# Mutating a minibinder against a ciliate transmembrane protein

The starting design is a 77-residue minibinder that lays two helices across the loops and strands of its target, a transmembrane protein from Oligohymenophorea (possibly a single domain of it).

Target: MRKIAIILIACTVFCAANPQPESTENHQQVLAAGNTQTVLASCFTDQIGMRDNNLYAGNNYAELSINYLNKDFKALGGLPFGYKLQITYKGRSIIATKGDVGAGGPSHPKIDIHKKAAQALGINNCDNFLDQVQIQFIG

Starting design: MSPARRRRLRYLFRKILLYAAILEKYDAQLARIMKAMAQAPSSEKEELRLKAIKVIKRARRRFKKLMKAIKEYNRLA

This is the structural model for those sequences.
């Protein structure tokens, strides 16, 4: 009778307590609570992403690689292009979409926030931005 | 395949290997800076942070060259 058994029971009760078909409000709250991470982020200013897309069209981020040699842009698990994150920094939040990929590594940031999206977060120093942000996996 | 196309593919392959090696060097540099920053007193962290940003920017630029070379290689191969 250990903490592991209690944790499993709580997880089971939590999962069972949400049996209804998804509603936008309840689904968003559950996802937000279960899918939050704090990650290191940098900022970039490119006009065009790797897929020849306009990075100033909307709020974009890049998922970075964890190994330069493998093109394994999986710092967040390998999100599809267009995947939405809620990014929160010092009390401001935005929804940003995956519009690019970029170089990373074990010591690198996990995401690169595009200048337009960073400005919406109150980040006015994109050229010198390197800090932790909170992300929520939206879809 | 034409001799010109074969020469271009060899050239691109050599550049891909070179750029990958340069990116590995930048990752090692960044790892050292991040370790030093974690151990540094608060008065020294800002200078180290700015150095880390410079390495990240160099890596970003080199990565774009690598991806461009890979894209052309795959188109010709």

The first helix lies against the target's Tyr68, Leu69, Ser107 and His108. The second runs from the target's Asn128 and Leu130, past Asp112, to Met50. Every structure and outcome here is a computational prediction, with nothing measured.

## Step 1

Binder Glu24 rests on target Leu69, and binder Ala31 grazes target Ser107. What happens with lysine in place of Glu24 and glycine in place of Ala31?

The variant scores above the start and becomes the current lead. Lys24 brushes target Tyr68, and binder Asp27 gains a hydrogen bond to the target's Ser107 backbone. Glycine may let that loop approach, though either mutation could be responsible.

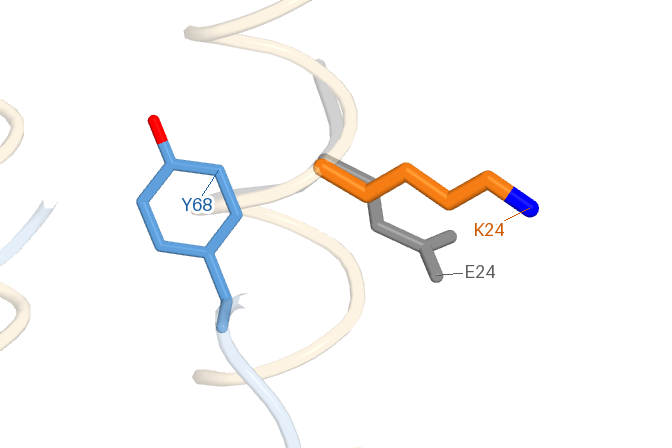
Lysine in place of Glu24 near target Tyr68, with the old binder laid onto the new pose (old side chain gray, new orange, target blue). Only one of the repeated predictions is pictured each time, with dashes for its possible hydrogen bonds; only those that persist from model to model count as bonds in the text.

## Step 2

Binder Leu18 has no lasting contact with the target. Does glutamate in place of Leu18 matter?

It scores level with the current lead, which stays. The glutamate finds no partner either, probably because it lies outside the interface.

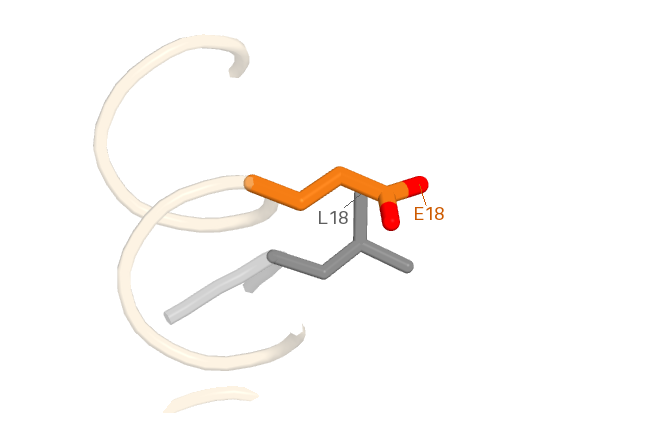
Glutamate in place of Leu18, with no target residue close enough to draw.

## Step 3

Binder Leu30 lies against target Ser107 and His108, and binder Ile56 against target Pro109 and Leu130. The binder's Met34 scarcely reaches the target, and its Asn74 has no steady partner. What comes of glutamine in place of Leu30, tyrosine in place of Met34, glutamate in place of Ile56 and phenylalanine in place of Asn74?

The result scores far below the current lead, and no reliable pose emerges. Making two hydrophobic contact residues polar is a plausible cause.

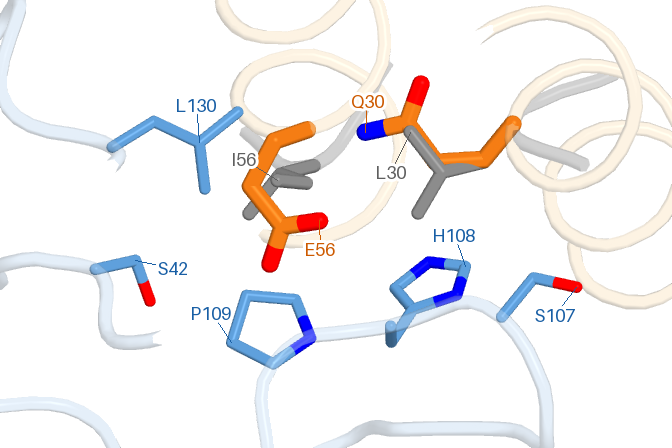
Glutamate in place of Ile56 and glutamine in place of Leu30, with target Ser107, His108, Pro109 and Leu130.

## Step 4

Binder Leu30 covers target Ser107 and His108, binder Arg49 hydrogen-bonds to the target's Asn128 backbone, and binder Ala59 skims target His108. How about tyrosine in place of Leu30, histidine in place of Arg49, glutamate in place of Ala59 and phenylalanine in place of the unengaged Tyr73?

Together they score far below the current lead. Tyr30, His49 and Glu59 all form hydrogen bonds, but the pose shifts and binder Asp27 loses its bonds to target Ser107 and His108. The new bonds apparently cannot repay that loss.

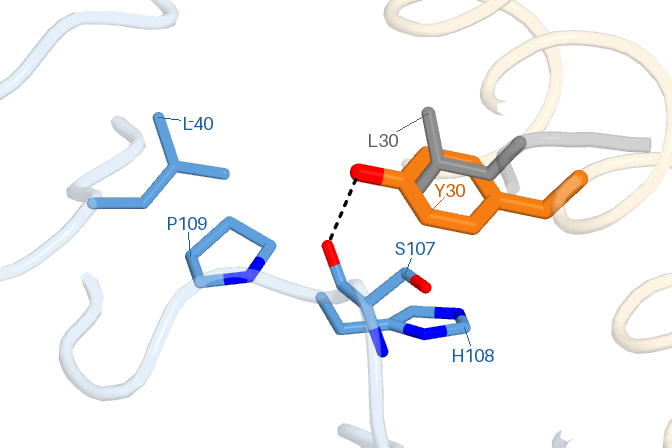
Tyrosine in place of Leu30, beside target Leu40, Ser107, His108 and Pro109.

## Step 5

Binder Leu66, on the second helix, only brushes target Tyr68. What does glutamine in place of Leu66 do?

This mutation scores above the current lead and is carried forward. Gln66 hydrogen-bonds to target Asn70, the pose shifts, and binder Phe63 reaches target Met50. An amide may suit this polar edge, or the gain may come from the adjusted fit.

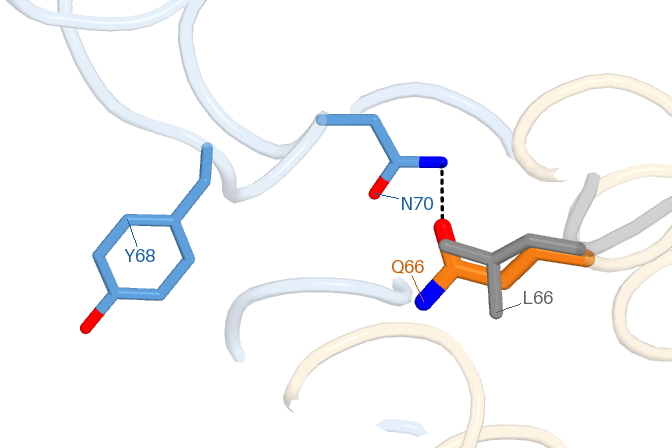
Glutamine in place of Leu66, with target Tyr68 and Asn70.

## Step 6

Binder Lys24 now leans on target Tyr68, and binder Lys64 forms a salt bridge with target Asp46. What follows from isoleucine in place of Lys24 and glutamate in place of Lys64?

The pair scores below the current lead. Ile24 meets target Leu69, Glu64 sits near target Asp46, and binder Arg60 leaves target Phe44. Turning a salt bridge into repulsion is the likeliest cost.

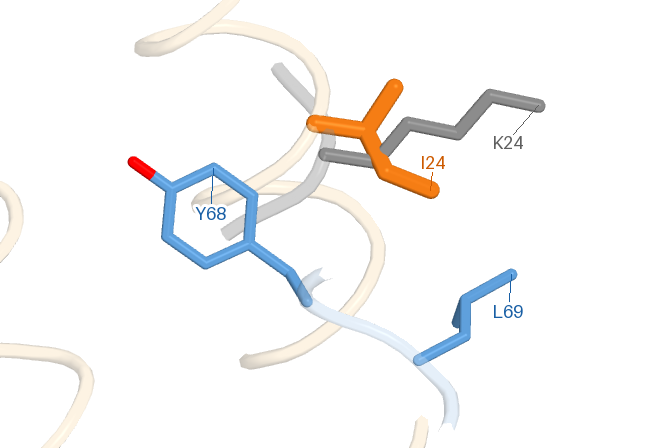
Isoleucine in place of Lys24, beside target Tyr68 and Leu69.

## Step 7

Binder Asp27 hydrogen-bonds to target Ser107 and His108, and binder Arg49 to the target's Asn128 backbone. How does the design fare with arginine in place of Asp27 and leucine in place of Arg49?

It scores far below the current lead and cannot be placed with confidence. Arginine is probably too long and wrongly charged for aspartate's niche, and leucine's side chain cannot hydrogen-bond.

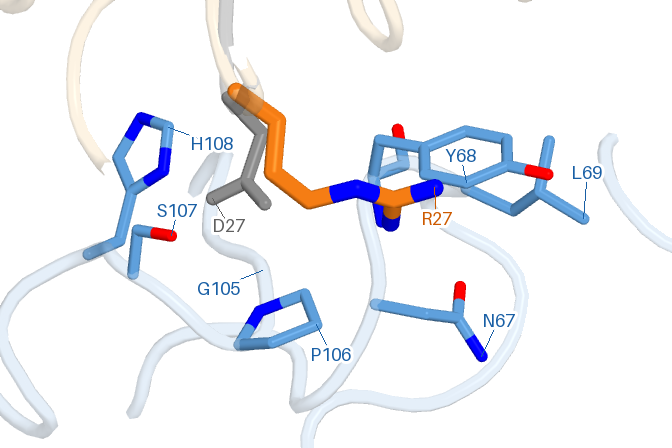
Arginine in place of Asp27, laid onto the earlier pose near target Tyr68, Ser107 and His108.

## Step 8

Binder Arg60 pairs with target Asp112 and bonds to the target's Cys43 backbone. Binder Ile56 touches target Pro109 and Leu130, and binder Met67 touches target Met50. What of threonine in place of Ile56, histidine in place of Arg60, threonine in place of Met67 and isoleucine in place of the unengaged Tyr73?

This set scores far below the current lead. His60 bonds to target Asp46 but misses Asp112 and Cys43, while Thr56 loses target Leu130. The shorter side chains seem unable to span the site.

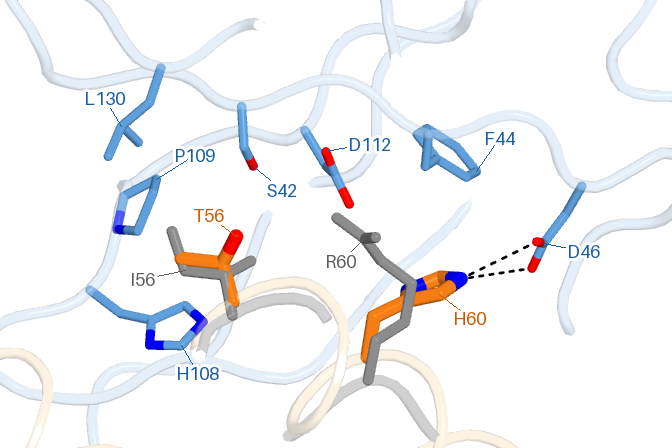
Histidine in place of Arg60 and threonine in place of Ile56, with target Phe44, Asp46, Pro109 and Asp112.

## Step 9

Binder Ile56 sits on target Pro109 and Leu130, while binder Ala59 just reaches target Ala103 and His108. What happens with lysine in place of Ile56 and glutamine in place of Ala59?

The variant scores far below the current lead. Lys56 gains a salt bridge with target Asp112 and Gln59 bonds to target His108, yet the pose moves and binder Asp27 loses backbone bonds with target Serio107. The longer side chains may lever the binder out of position.

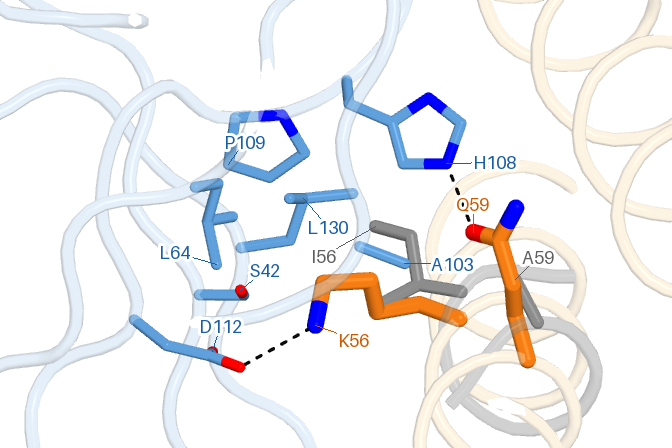
Lysine in place of Ile56 and glutamine in place of Ala59, with target Ala103, His108, Pro109 and Asp112.

## Step 10

Binder Leu30 rests against target Ser107 and His108. What is the effect of arginine in place of Leu30 alone?

The single mutation scores far below the current lead. Arg30 keeps only target His108, the pose shifts, and binder Asp27 loses contacts with target Gly105 and Ser107. A compact hydrophobic side chain appears to help seat this loop.

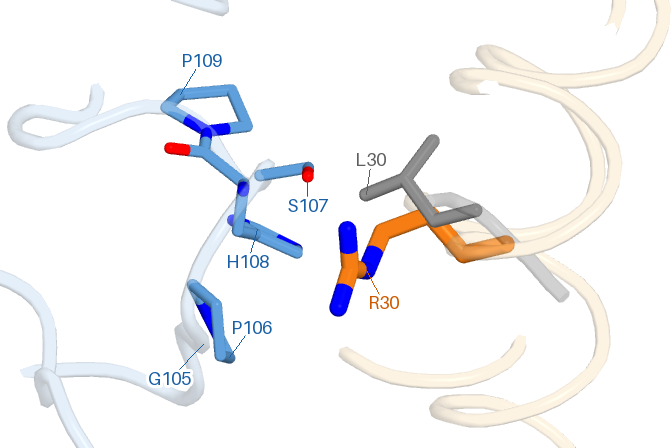
Arginine in place of Leu30, beside target residues Gly105 to Pro109.

## Step 11

Binder Gly31 lightly touches target Ser107, as binder Ala52 does target Leu130. How do serine in place of Gly31 and serine in place of Ala52 fare?

They score far below the current lead. Ser52 changes little. Ser31 hydrogen-bonds to target Ser107, but binder Asp27 loses backbone bonds with that residue, suggesting that even a small side chain crowds the loop.

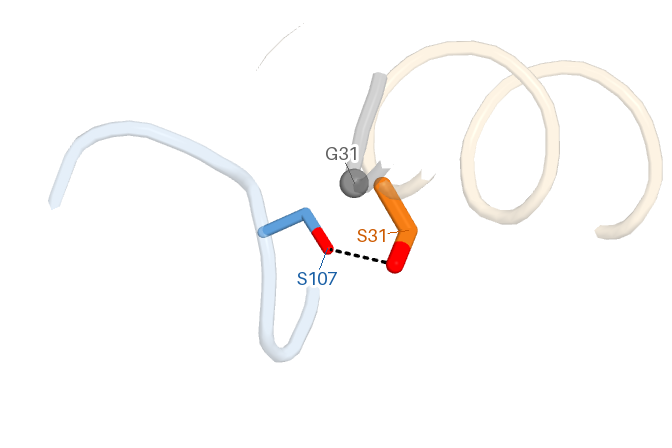
Serine in place of Gly31, next to target Ser107.

## Step 12

Binder Gly31 skims target Ser107, and binder Met67 lies on target Met50. What about threonine in place of Gly31 and glutamine in place of Met67?

This design scores below the current lead. Gln67 leaves target Met50, and binder Asp27 again loses contacts with target Gly105 and Ser107. Both crowding and lost hydrophobic contact may contribute.

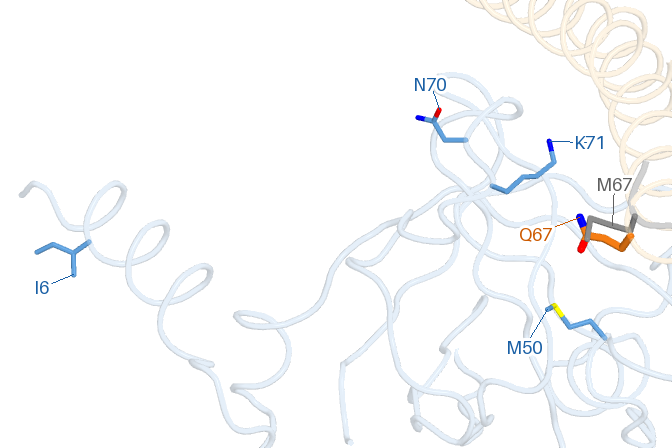
Glutamine in place of Met67, with target Ile6, Met50, Asn70 and Lys71.

## Step 13

Binder Leu50 contacts target Asn128, and binder Lys71 grazes target Lys3. What comes of glutamate in place of Leu50 and aspartate in place of Lys71?

The variant scores about even with the current lead and is not kept. Binder Asp71 forms a salt bridge with the target's own Lys71, while Glu50 hardly reaches target Asn128. Gain and loss may cancel, or both may be minor.

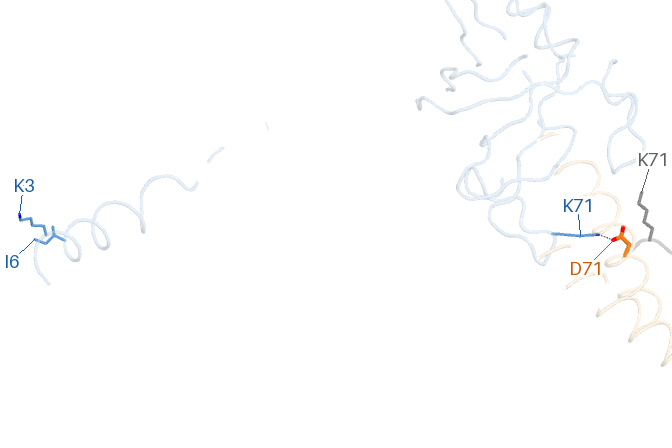
Aspartate in place of binder Lys71, with target Lys3, Ile6 and Lys71.

## Step 14

Binder Met34 brushes target Leu40 and Ser107, binder Ala59 skims target His108, and binder Met67 meets target Met50. What happens with leucine in place of the unengaged Phe13, arginine in place of Met34, serine in place of Ala59 and phenylalanine in place of Met67?

The combination scores above the current lead and replaces it. In a shifted pose, Arg34 lies along target Leu40 and bonds to the target's Ser107 backbone. Ser59 bonds to target His108, Phe67 keeps target Met50, and binder Asp27 adds a bond to target Tyr68. A fuller hold on the loop may explain the gain, though no mutation is isolated.

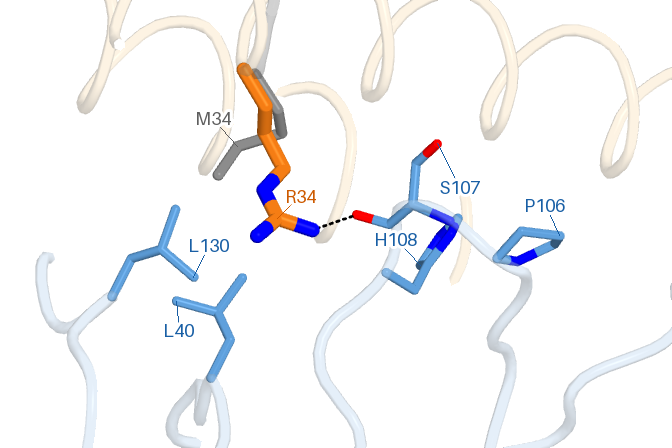
Arginine in place of Met34, with target Leu40, Ser107 and Leu130.

## Step 15

The binder's Lys24 touches target Tyr68, which binder Gln66 now only grazes. Binder Ser59 bonds to target His108, and binder Ile70 meets target Ile7. What follows from glutamate in place of Lys24, alanine in place of Ser59, leucine in place of Gln66 and glutamine in place of Ile70?

The design scores on a par with the current lead, which stands. Glu24 keeps target Tyr68 and Leu66 meets target Asn70, while the serine's bond and the contact with target Ile7 disappear. Three mutations restore starting residues, so Lys24, Ser59 and Gln66 seem dispensable in this setting.

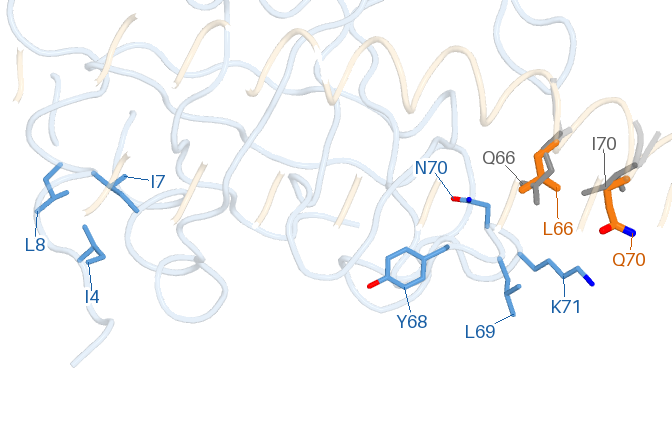
Leucine in place of Gln66 and glutamine in place of Ile70, with target Ile7, Tyr68, Asn70 and Lys71.

## Step 16

Neither Pro41, in the binder's loop, nor Lys54, on its second helix, holds a target contact. Do serine in place of Pro41 and arginine in place of Lys54 matter?

They score much the same as the current lead, which is retained. Neither new residue engages the target, which probably explains the tie.

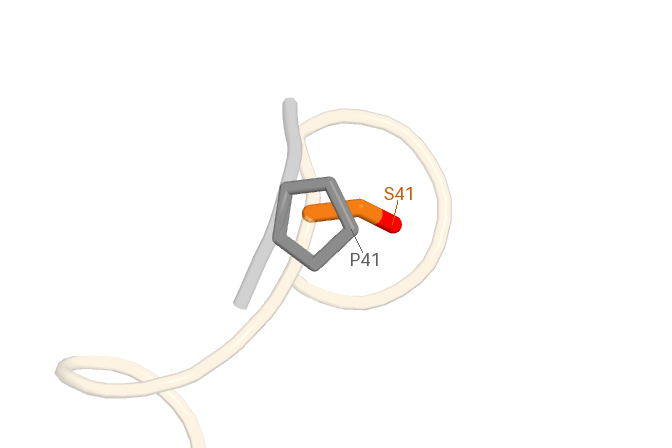
Serine in place of Pro41, with no target residue near enough to draw.

## Step 17

Binder Leu30 touches target Ser107 and His108, binder Arg49 bonds to target Asn128, and binder Phe67 covers target Met50. How about proline in place of Leu30, methionine in place of Arg49, tyrosine in place of Phe67 and phenylalanine in place of the unengaged Leu76?

The result scores far below the current lead. The pose shifts, Pro30 loses target Ser107 and Met49 loses the bond to target Asn128, though Tyr67 keeps target Met50. Proline may also distort the helix near binder Asp27.

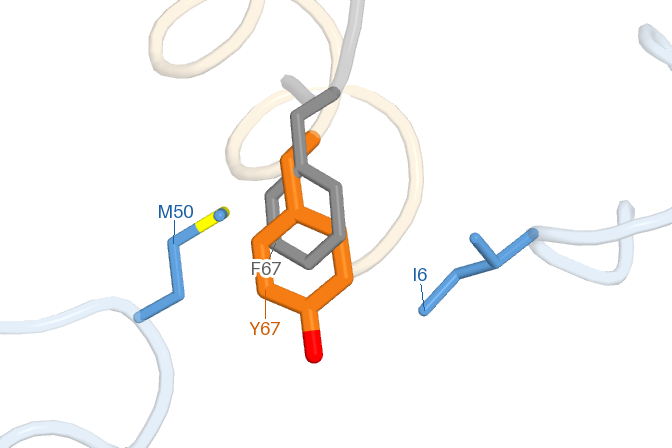
Tyrosine in place of Phe67, with target Ile6 and Met50.

## Step 18

Binder Asp27 bonds to target Tyr68, Ser107 and His108, and binder Lys57 to the target's Asp127 backbone. The binder's Ala20 and Asn74 touch target Leu69 and Leu8, respectively. What of phenylalanine in place of Ala20, threonine in place of Asp27, and tyrosine in place of both Lys57 and Asn74?

This variant scores far below the current lead. It adopts a different pose, with Tyr57 against target Phe73 and Val101 to Ala103, and the other new residues disengaged. Losing the aspartate's network is a likely contributor.

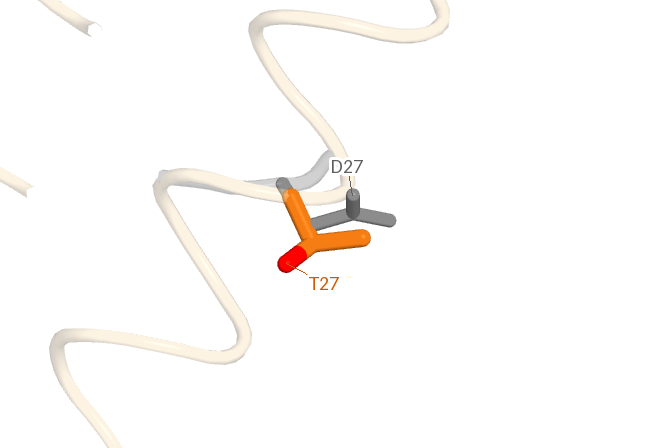
Threonine in place of Asp27, with the old binder laid onto the new pose and no target residue close enough to draw.

## Step 19

Binder Ala20 sits against target Leu69. What does leucine in place of Ala20 change?

It scores level with the current lead and is not adopted. Leu20 touches both Tyr68 and Leu69 of the target, so there seems to be room, but the added contact brings no clear benefit.

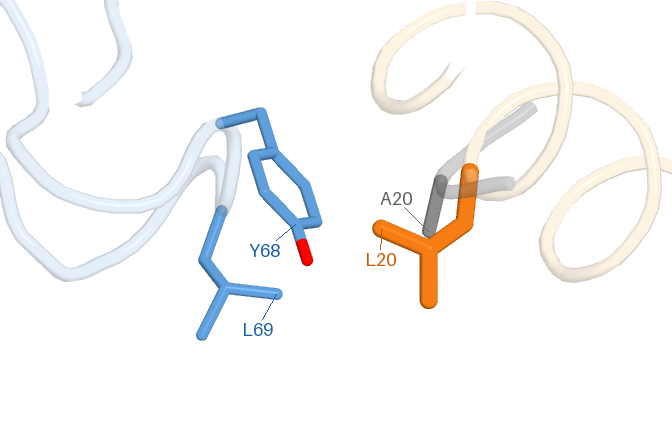
Leucine in place of Ala20, beside target Tyr68 and Leu69.

## The final design

The best design comes from step 14 and scores far above the start, with a confidently predicted interface. It carries Lys24 and Gly31 from step 1, Gln66 from step 5, and Leu13, Arg34, Ser59 and Phe67 from step 14.

Final design: MSPARRRRLRYLLRKILLYAAILKKYDAQLGRIRKAMAQAPSSEKEELRLKAIKVIKRSRRRFKKQFKAIKEYNRLA

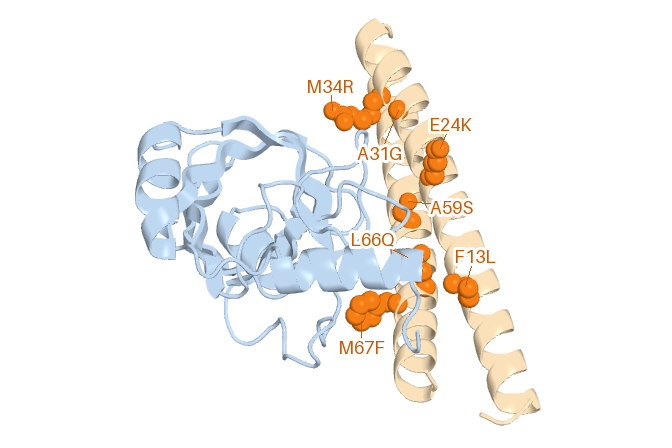
The final complex, with the target pale blue, the binder pale orange and side chains that differ from the start as orange spheres.

## What this target wants

On the first helix, the predictions favor a close fit to the target's loop from Gly105 to His108. That means aspartate at binder position 27 for hydrogen bonds, leucine at 30 for compact packing and glycine at 31 for room. Arginine at 34 may extend this hold.

On the second helix, they favor binder Ile56 against target Pro109 and Leu130, binder Arg60 and Lys64 facing target Asp112 and Asp46, and binder Arg49 reaching the target's Asn128 backbone. Binder position 59 suits a small residue, alanine or serine, and positions 63 and 67 present hydrophobic side chains to target Met50. These preferences are less certain, since they come from combined mutations and Phe63 is never varied.

The predictions disfavor bulk at binder positions 31 and 59, polar replacements at 30 and 56, and a negative charge beside target Asp46. Above all, they argue against adding a hydrogen bond or salt bridge at the expense of binder Asp27's hold on the target's loop.